User: One loop of this target stands out: a histidine held between two prolines, with an arginine close behind. The target is a DUF222 domain-containing protein from Amycolatopsis, and the binder is a nanobody. Numbering runs sequentially along each chain, so it isn't a standard antibody scheme.
Target sequence: MKPSPRRAHTIARDLLSLTRSGEADRLATALVSTASPTRQGPALDDVVERLVDTFSLAAKDRRRSLRIREPFTLRLRDPAGMTVRPDKLDPRVAAIARAIAASVRDDTDTCADQIGEACGNADLAQRIRVLAHCLVWTSDLLSADTTAYPPVLSCLDGPHPHRPQ
Starting binder: QVQLQESGGGLVQAGGSLRLSCAASGSIFLILTMGWYRQAPGKQRELVAHSSFTGSTEYADSVKGRFTISRDNAKNTVYLQMNSLKPEDTAVYYCNADALLGILGGADYWGQGTQVTVSS

Structure prediction before any mutation:
């Protein structure tokens, strides 16, 4: 039996709120808890679906407001700020990017298939990577200047930026 | 609240090897990007190596081919294997950890440092 959609929605909303408010310790704990396999909570793919839907809705609103008619595109940056080529993405992260693109064009079957690829047979570290990218990308979109297009999204793989002390 | 505990520093002759360890306390190890910085007397702290929580690695040019960073998720520990050590590797080595690469706006975490001294 599938877990309640209301519960996945609440978890996704709360995770996104923690991401956007910068409550790092609380987000980290909630992220690990959500990604951990459990019989009592919603499946990871249900939470990811809610985040993809949130991103897609915001992206559609942005495109309508800016009168964008071209196919959906987005730009990816690694932690050092360098452009990330799509063929260099982790396969599960690439699947999330494809799910978003499918959702923006209302291709619900492709979106579901790609979410399944991102979440299927994943160990805990892989589940955390998928969920973290969903949260960060949605937060990046919602925090961007409403006139900015295409969205610039932060990949969590790659060189760590230097931090002078 | 993450605490980092470093070990493995010491005195070694040039050409020798050391392995540094950094154990992270707390439940969030799997989202930490962890690494090593070093600071020689009179110099700025510089990156030596890091391992992102996704498994990507980066090395300073001066240590490529000699140093290897690795993770043991079961022990919540990051290692720096230092081979072919040179006197210019002499420094205090600091473990550093950052959750989600600082995207969350939180502070990163630092160990107290461990001295590595390479004698000629």
């Amino acid at each position: 039996m599938k877990p309640s959609p209301r519960r996945a929605h609440t978890i996704a909303r709360d995770l996104l709120s923690l991401t956007r408010s910068g409550e790092a310790d609380r987000l980290a704990t909630a992220l690990v808890s959500t990604a951990s396999p459990t019989r009592q909570g919603p499946a990871l793919d249900d939470v990811v679906e809610r985040l993809v839907d949130t991103f897609s809705l915001a992206a559609k609103d942005r495109r309508r407001s800016l009168r964008i008619r071209e196919p959906f595109t987005l730009r990816l940056r690694d932690p050092a700020g360098m452009t990330v080529r799509p063929d260099k993405l982790d396969p599960r992260v690439a699947a999330i990017a494809r799910a978003i693109a499918a959702s923006v064009r209302d291709d619900t079957d492709t979106c579901a298939d790609q979410i399944g690829e991102a979440c299927g047979n994943a160990d805990l570290a892989q589940r955390i990577r998928v969920l973290a990218h969903c949260l960060v990308w949605t937060s990046d979109l919602l925090s961007a200047d409403t006139t900015a297009y295409p969205p610039v999204l932060s990949c969590l793989d790659g060189p760590h930026p230097h931090r002078p002390q | 609240q993450v605490q980092l505990q470093e070990s493995g520093g010491g005195l070694v002759q040039a050409g020798g090897s050391l392995r540094l360890s950094c154990a992270a306390s707390g439940s969030i190890f799997l989202i930490l990007t962890m690494g090593w910085y070093r600071q020689a007397p009179g110099k700025q702290r510089e990156l030596v190596a890091h391992s992102s929580f996704t498994g990507s690695t980066e090395y300073a040019d001066s240590v490529k081919g000699r140093f290897t960073i690795s993770r043991d998720n079961a022990k919540n520990t990051v290692y720096l294997q230092m081979n072919s050590l040179k006197p210019e590797d002499t420094a205090v080595y600091y473990c550093n950890a950052d959750a989600l690469l600082g995207i969350l706006g939180g502070a990163d975490y630092w160990g107290q440092g461990t001295q590595v001294t390479v004698s000629s």
What does the starting design do there?

Reply: The structures and the outcomes below are all computed: every effect on binding comes from a structure prediction model, not a laboratory test. In the starting model, the binder's Thr33 and His50 touch the target's His160, Glu58 hydrogen-bonds to that histidine's backbone, and Asp98 bonds to His160 and forms a salt bridge with target Arg163. Beside this loop lies a greasier, helical surface, met by binder residues such as Ile28, Leu30, Ile31 and Leu104.

User: Start with proline in place of Thr33 in CDR1 and phenylalanine in place of Thr54 in CDR2. Does the pair undermine what the incumbent already does well?

Reply: Yes, the prediction is that it undermines it, and binding is plainly weaker. Thr33 had rested against target His160, while Thr54 bonded to Asp157 through its side chain and to Arg129 through its backbone. The variant isn't placed reliably, so its new contacts can't be read. Phenylalanine's side chain can't hydrogen-bond to Asp157, which may contribute, but the two substitutions aren't separated.

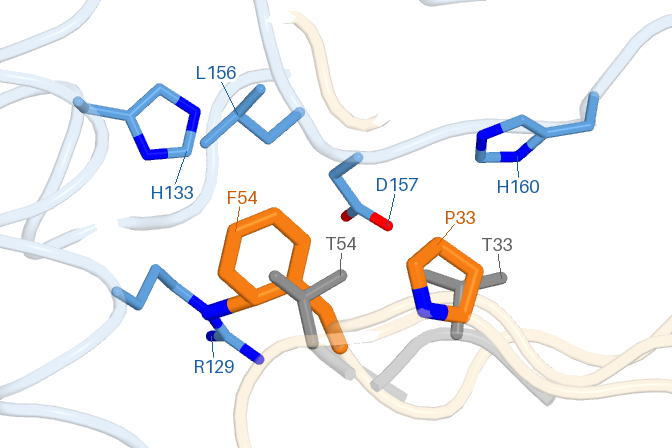
Phenylalanine in place of Thr54 and proline in place of Thr33, near target Arg129, Asp157 and His160; old side chains gray, new ones orange, target residues blue. In every panel, a dashed line is a polar contact in that particular model; the text follows the consensus of the predictions, so the two can differ.

User: Next, tyrosine in place of Leu30 in CDR1 and phenylalanine in place of Ser56 in CDR2. Is binding impaired?

Reply: Not at all; it's predicted to be greatly enhanced, and both substitutions carry forward. Leu30 touched only Ile128 of the target, whereas Tyr30 also reaches Val32 and Leu124. Ser56 had marginal contact with Asp157 and Gly158; Phe56 lies against Gly158 and Pro159. Larger aromatic side chains probably cover more of these nonpolar surfaces, though the round doesn't show how much each contributes.

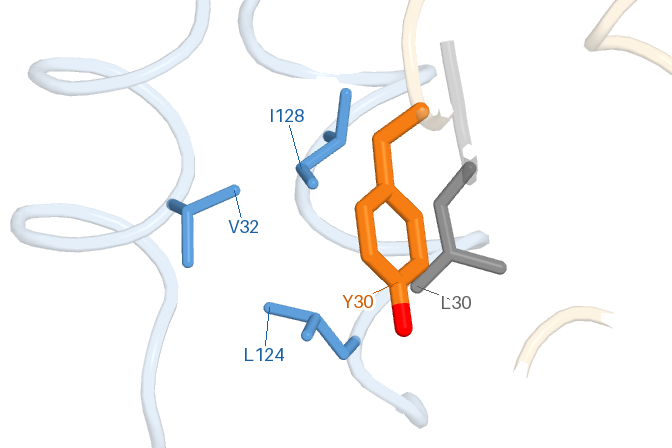
Tyrosine in place of Leu30, with target Val32, Leu124 and Ile128.

User: With those two in the incumbent, put lysine in place of Ile31 in CDR1 and glycine in place of Thr54 in CDR2. Would the complex be more or less stable?

Reply: Much less stable, according to the model. Ile31 sits on target Ala28. Thr54 now bonds through its side chain to Asp157 and to the backbone of Leu156, besides its own backbone bond to Arg129. The variant's pose is too uncertain to show what replaces these. Glycine has no side chain with which to make the threonine's bonds, a likely part of the loss, but lysine may matter too.

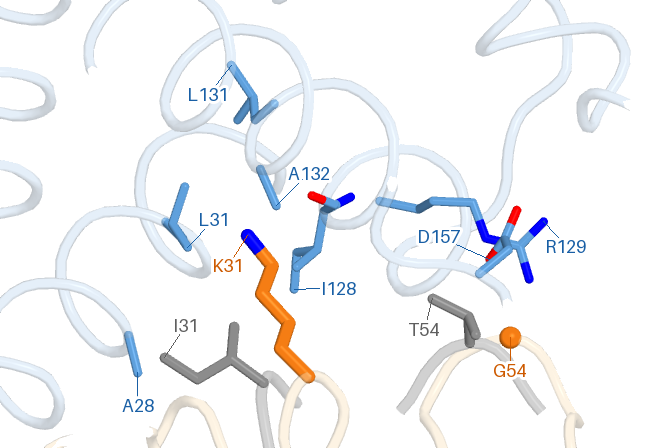
Lysine in place of Ile31 and glycine in place of Thr54, laid onto the earlier design's pose near target Ala28, Arg129 and Asp157.

User: Suppose leucine replaces Ile31 and isoleucine replaces Glu58 in CDR2. Would this be a poorer binder?

Reply: Yes, a far poorer one by prediction. Ile31 covers Ala28, while Glu58 touches Pro159 and hydrogen-bonds to the backbone of His160. No dependable pose exists for the pair. Isoleucine's side chain can't hydrogen-bond, so losing Glu58's link to the histidine loop is a plausible cause. Whether leucine is harmful by itself stays open.

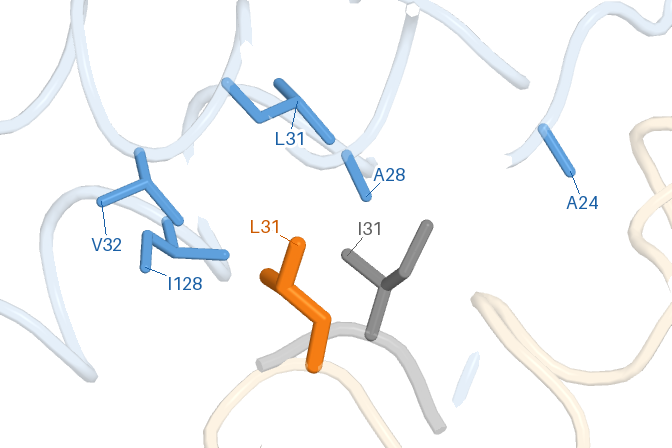
Leucine in place of Ile31, near target Ala28, Val32 and Ile128.

User: Now glutamate in place of Tyr30 and tyrosine in place of Phe53 in CDR2. Is it true that binding would be unaffected?

Reply: No, binding is predicted to drop sharply. Tyr30 lies among target Val32, Leu124 and Ile128, and Phe53 against Ala132 and Leu156. The model can't settle the new arrangement. Glutamate would bring negative charge to a nonpolar patch, which probably hurts; the effect of the hydroxyl that tyrosine adds at position 53 can't be told apart from it.

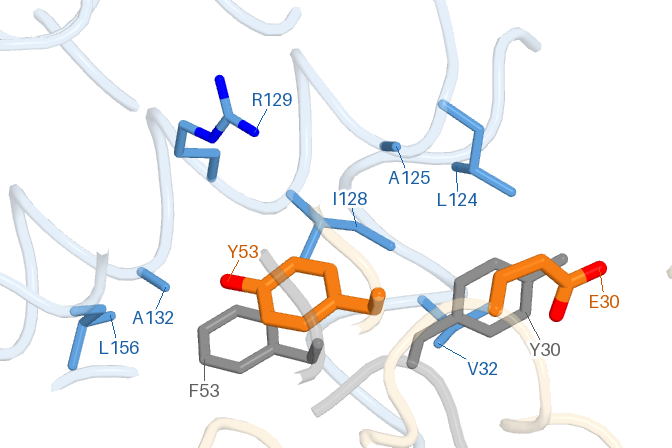
Glutamate in place of Tyr30 and tyrosine in place of Phe53, near target Val32, Leu124, Ile128, Ala132 and Leu156.

User: Take methionine in place of Ile31 and glycine in place of Asp108 in CDR3. Does this undermine the incumbent's strengths?

Reply: Yes, severely, in the model's estimate. Ile31 again gives up its place on Ala28, and Asp108 its salt bridge with target Arg163 and its contact with Pro164. What the variant does instead is unclear from its pose. Glycine can't form a side-chain salt bridge, so that loss may weigh heavily, but methionine changes at the same time.

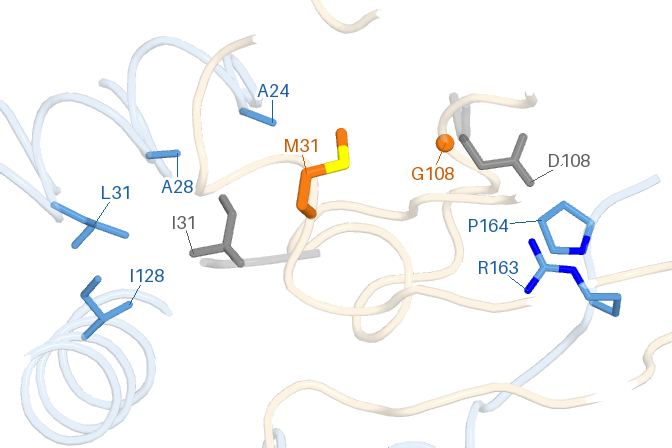
Methionine in place of Ile31 and glycine in place of Asp108, laid onto the earlier design's pose near target Ala28, Arg163 and Pro164.

User: Is binding impaired by leucine in place of Ser27 in CDR1 together with tryptophan in place of Phe53?

Reply: Yes, it's predicted to be impaired, by a plain margin. Ser27 touches target Ala28 and Val32; Leu27 shifts to Thr29. Trp53 keeps Phe53's contacts with Ala132 and Leu156 and adds Ile128 and Arg129, yet neighbouring Thr54 loses its contact with Leu156. Perhaps the bulkier ring disturbs its neighbour; more contacts at one position don't guarantee a better interface.

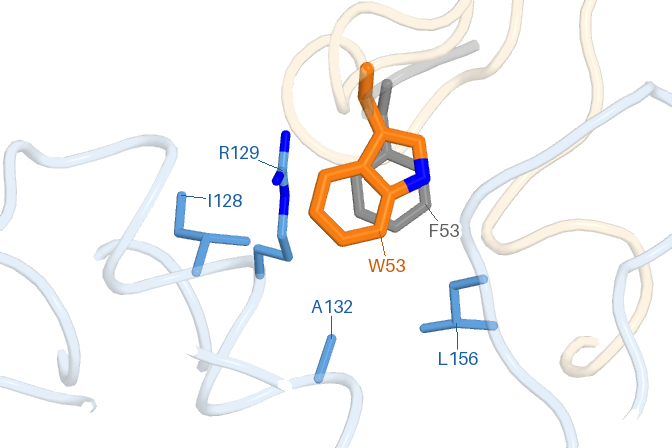
Tryptophan in place of Phe53, near target Ile128, Arg129, Ala132 and Leu156.

User: If leucine returned in place of Tyr30, with isoleucine in place of Leu101 in CDR3, would the complex be more or less stable?

Reply: Less stable, the model predicts, and plainly so. Leu30 keeps Leu124 and Ile128 but loses Val32. Ile101 keeps Pro79 and Leu156 but loses His160. Contacts from Ile28, Phe53 and Thr54 thin out as well. Leucine lacks tyrosine's aromatic ring, which may explain the poorer coverage at position 30, though the loss can't be assigned to one substitution.

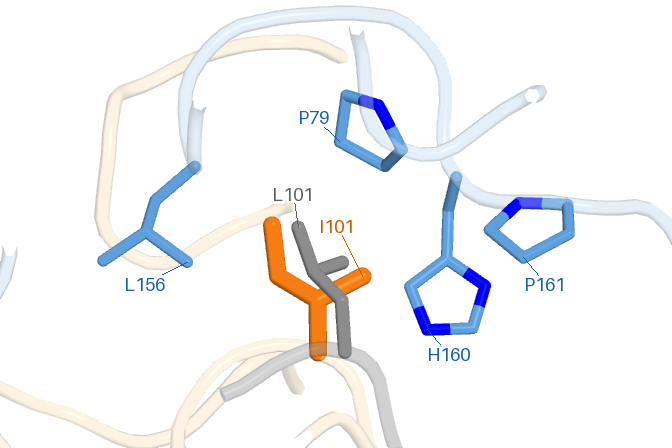
Isoleucine in place of Leu101, near target Pro79, Leu156, His160 and Pro161.

User: Suppose arginine replaces His50 in CDR2 and serine replaces Leu101. Would this become a poorer binder?

Reply: No, it's expected to be about as good as before, so the incumbent stays. Arg50 still touches His160, as His50 did. Ser101 keeps Leu101's contacts with Pro79, Leu156 and His160 and adds a hydrogen bond to the backbone of Leu156. That polar bond may make up for the smaller nonpolar surface.

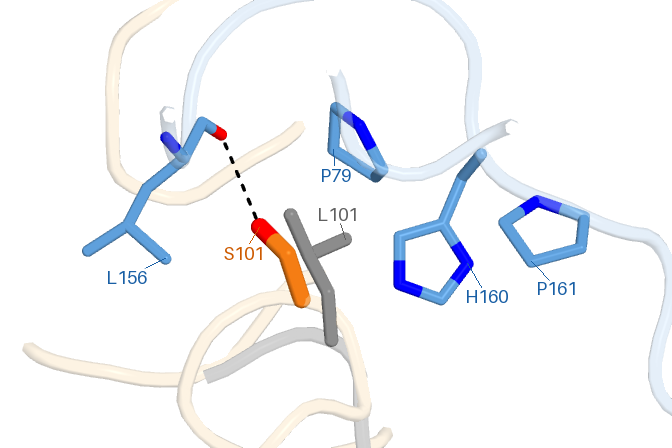
Serine in place of Leu101, near target Pro79, Leu156, His160 and Pro161.

User: Would arginine in place of Ser27 and valine in place of Leu100 in CDR3 leave binding unaffected?

Reply: No, a large drop is predicted. Ser27 rests on Ala28 and Val32, and Leu100 has only fleeting contact with Leu27, Ala132, Val136 and Leu156. With no trustworthy pose for the variant, those modest contacts don't explain so large a loss, nor which substitution drives it.

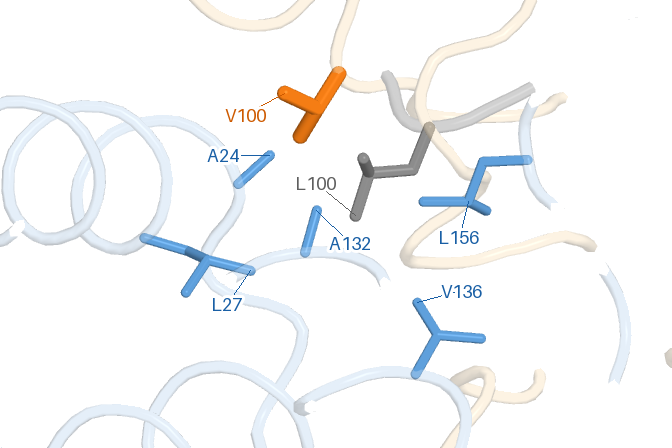
Valine in place of Leu100, near target Leu27, Ala132, Val136 and Leu156.

User: Does threonine in place of Ile28 in CDR1, with arginine in place of Phe56, undermine the incumbent?

Reply: Yes, the predicted damage is large. Ile28 covers target Ala24, Asp25 and Ala28, and Phe56 covers Gly158 and Pro159. The replacement contacts are unresolved. Arginine gives up the aromatic ring that lay on the glycine-proline stretch, a possible cause, while the less greasy threonine may cost something on the helix.

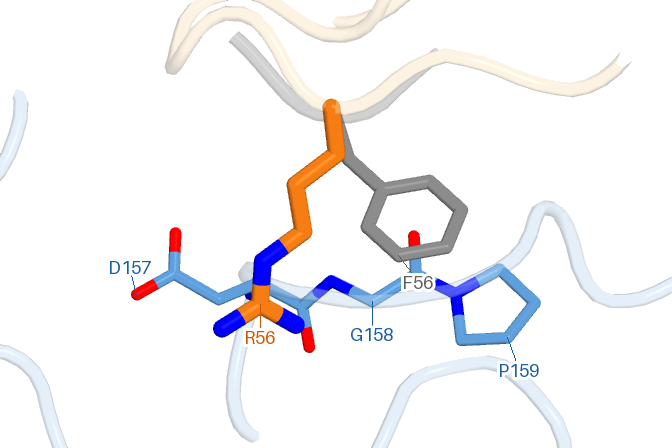
Arginine in place of Phe56, laid onto the earlier design's pose near target Asp157, Gly158 and Pro159.

User: Is binding impaired by tryptophan in place of Leu101 and proline in place of Ile103, both in CDR3?

Reply: Yes, badly impaired, by prediction. Leu101 meets Pro79, Leu156 and His160, and Ile103 meets Val136. Nothing firm can be read from the variant's pose. Proline stiffens the backbone and may upset the loop, but tryptophan's extra bulk is an equally open explanation.

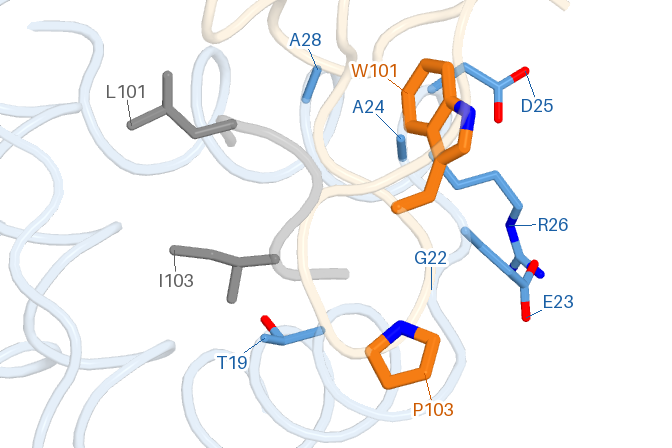
Tryptophan in place of Leu101 and proline in place of Ile103, laid onto the earlier design's pose near target Thr19, Ala24 and Ala28.

User: With histidine in place of Phe53 and glutamate in place of Tyr109 in CDR3, is the complex more or less stable?

Reply: Much less stable, the model suggests. Phe53 lies on Ala132 and Leu156, while Tyr109 only grazes Ala24. The new contacts remain uncertain. Histidine is more polar than phenylalanine and so probably suits that nonpolar spot less well, though glutamate's share is unknown.

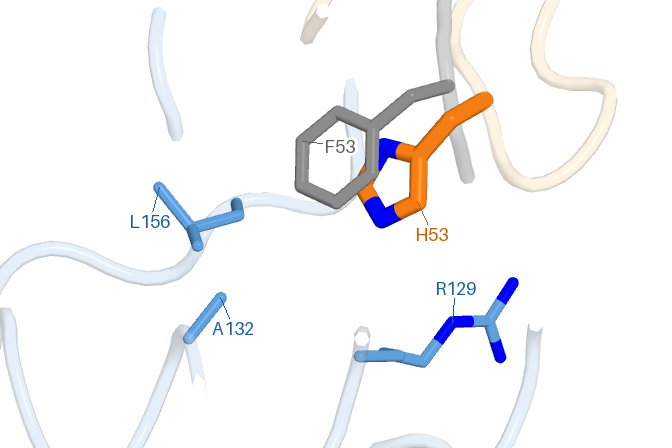
Histidine in place of Phe53, laid onto the earlier design's pose near target Arg129, Ala132 and Leu156.

User: Suppose threonine replaces Glu58 and glutamate replaces Leu104 in CDR3. A poorer binder?

Reply: Yes, a much poorer one, as modelled. Glu58 holds Pro159 and the backbone of His160; Leu104 nestles against Thr19, Gly22, Ala24 and Leu27. The variant has no reliable placement. A negative charge beside Ala24 and Leu27 is a likely problem, but losing Glu58 could matter as well.

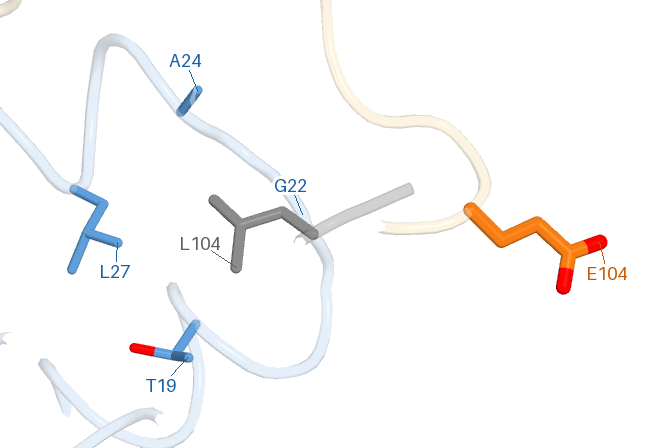
Glutamate in place of Leu104, laid onto the earlier design's pose near target Thr19, Gly22, Ala24 and Leu27.

User: Would glutamate in place of Ala99 and lysine in place of Tyr109, both in CDR3, leave binding unaffected?

Reply: No, binding is predicted to fall a long way. Ala99 and Tyr109 each have slight contact with target Ala24. Glu99 touches it more firmly, while Lys109 has no lasting contact with the target. These small changes don't account for the size of the drop.

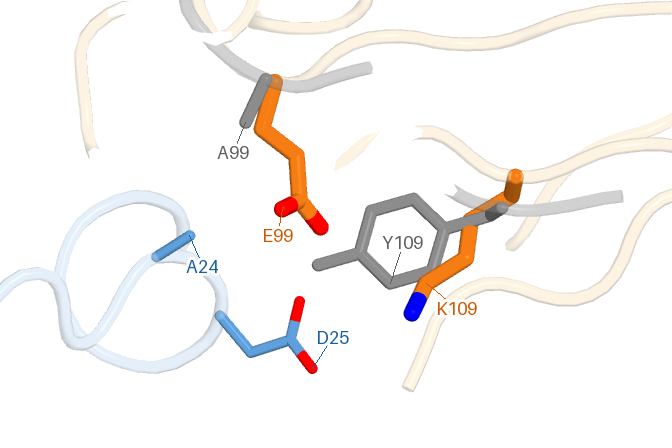
Glutamate in place of Ala99 and lysine in place of Tyr109, near target Ala24 and Asp25.

User: Does phenylalanine in place of Thr54, with serine back in place of Phe56, undermine the incumbent?

Reply: Yes, heavily, by prediction. Phe54 keeps the backbone bond to Arg129 and the contacts with Arg129, Leu156 and Asp157, but the side-chain bonds to Asp157 and the backbone of Leu156 disappear. Ser56 loses Pro159 and only skims Gly158. Phe53 also leaves Ala132 and Leu156, and Asp98 loses its bond to His160. Phenylalanine's nonpolar side chain can't replace threonine's bonds, which probably accounts for part of the loss.

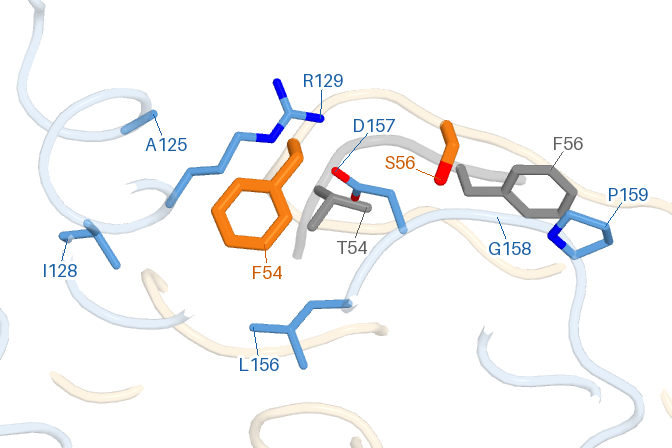
Phenylalanine in place of Thr54 and serine in place of Phe56, near target Arg129, Leu156, Asp157, Gly158 and Pro159.

User: Is binding impaired by lysine in place of Ser27 and phenylalanine in place of Leu101?

Reply: Not at all; it's predicted to be enhanced, by a plain margin, and both substitutions join the incumbent. Lys27 swaps Ala28 for Thr29 and keeps Val32. Phe101 retains Pro79, Leu156 and His160 and adds Pro161. The larger aromatic side chain probably covers the proline-flanked histidine better, though lysine's contribution isn't isolated.

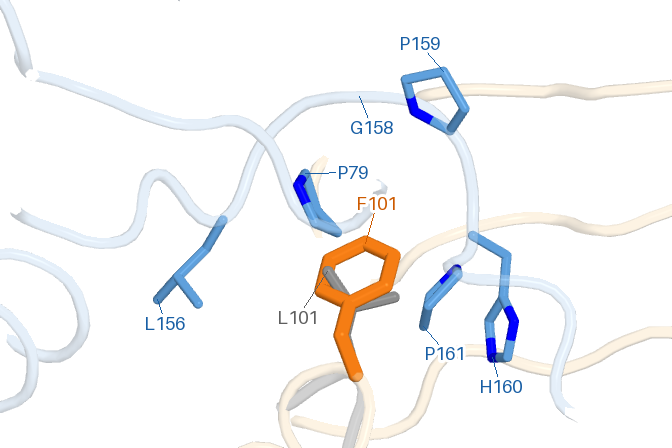
Phenylalanine in place of Leu101, near target Pro79, Leu156, His160 and Pro161.

User: On that new incumbent, try serine in place of Thr33 and isoleucine in place of Phe56. More or less stable?

Reply: Less stable, by a plain predicted margin. Ser33 no longer holds His160, and Ile56 touches Asp157 instead of Gly158 and Pro159. Thr54 loses its contact with Leu156 and its bond to that residue's backbone, and Asp98 its bond to His160. Leu104's gain of Leu27 doesn't offset this. Losing the aromatic ring at position 56 may be one cause.

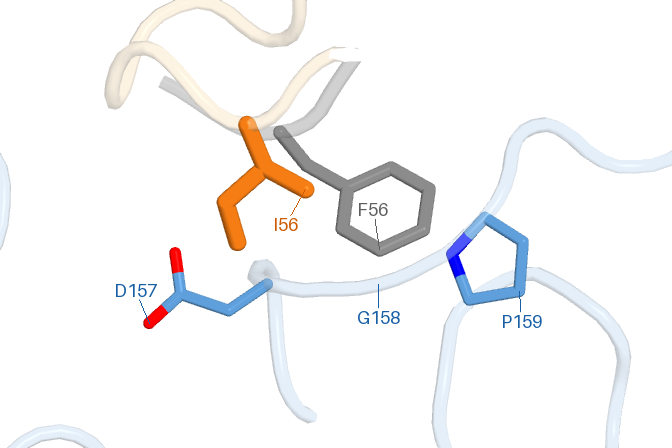
Isoleucine in place of Phe56, near target Asp157, Gly158 and Pro159.

User: Which design ends up best, and what does this target want from a binder?

Reply: The best is the incumbent from the round before last, carrying Lys27, Tyr30, Phe56 and Phe101. It's predicted to be far better than the start, with moderate confidence in its modelled interface.
Final binder: QVQLQESGGGLVQAGGSLRLSCAASGKIFYILTMGWYRQAPGKQRELVAHSSFTGFTEYADSVKGRFTISRDNAKNTVYLQMNSLKPEDTAVYYCNADALFGILGGADYWGQGTQVTVSS

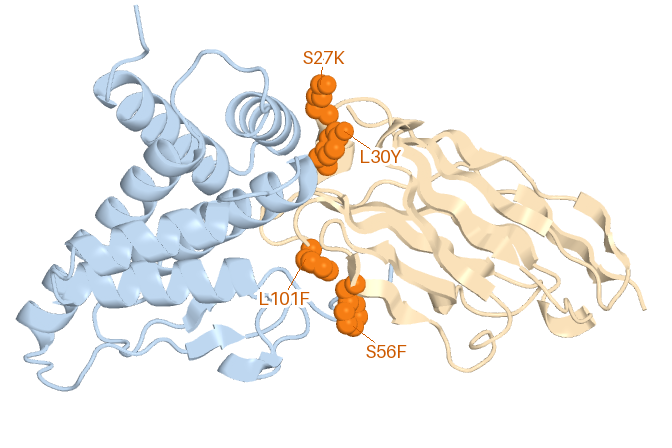
The whole final complex, target pale blue and binder pale orange, with the side chains that differ from the start as orange spheres.

The predictions favor aromatic side chains at three binder positions: Tyr30 on the target's Val32, Leu124 and Ile128; Phe56 on Gly158 and Pro159; and Phe101 around His160 and Pro161. Bigger isn't always better, since tryptophan at 101 came with a large loss, alongside a proline at 103. Serine at 101 held level.

They also favor keeping Phe53 on Ala132 and Leu156, where tyrosine, tryptophan and histidine all accompanied losses. Thr54 should stay small and able to hydrogen-bond, for Asp157 and the Leu156 backbone. Acidic residues suit the histidine loop: Glu58 for the His160 backbone, Asp98 for His160 and Arg163, and Asp108 for Arg163. Asp98 itself was never varied.

On the helical side, nonpolar Ile28, Ile31 and Leu104 are best left alone. Even leucine and methionine at 31 came with large losses, though always beside a second substitution. Lysine at 27 is favored only in company with Phe101, and arginine there accompanied a large loss, so positive charge alone isn't the lesson. Above all, the predictions advise against putting acidic side chains on the nonpolar helices, removing the polar groups that hold the histidine loop, or giving up the aromatic ring at 56.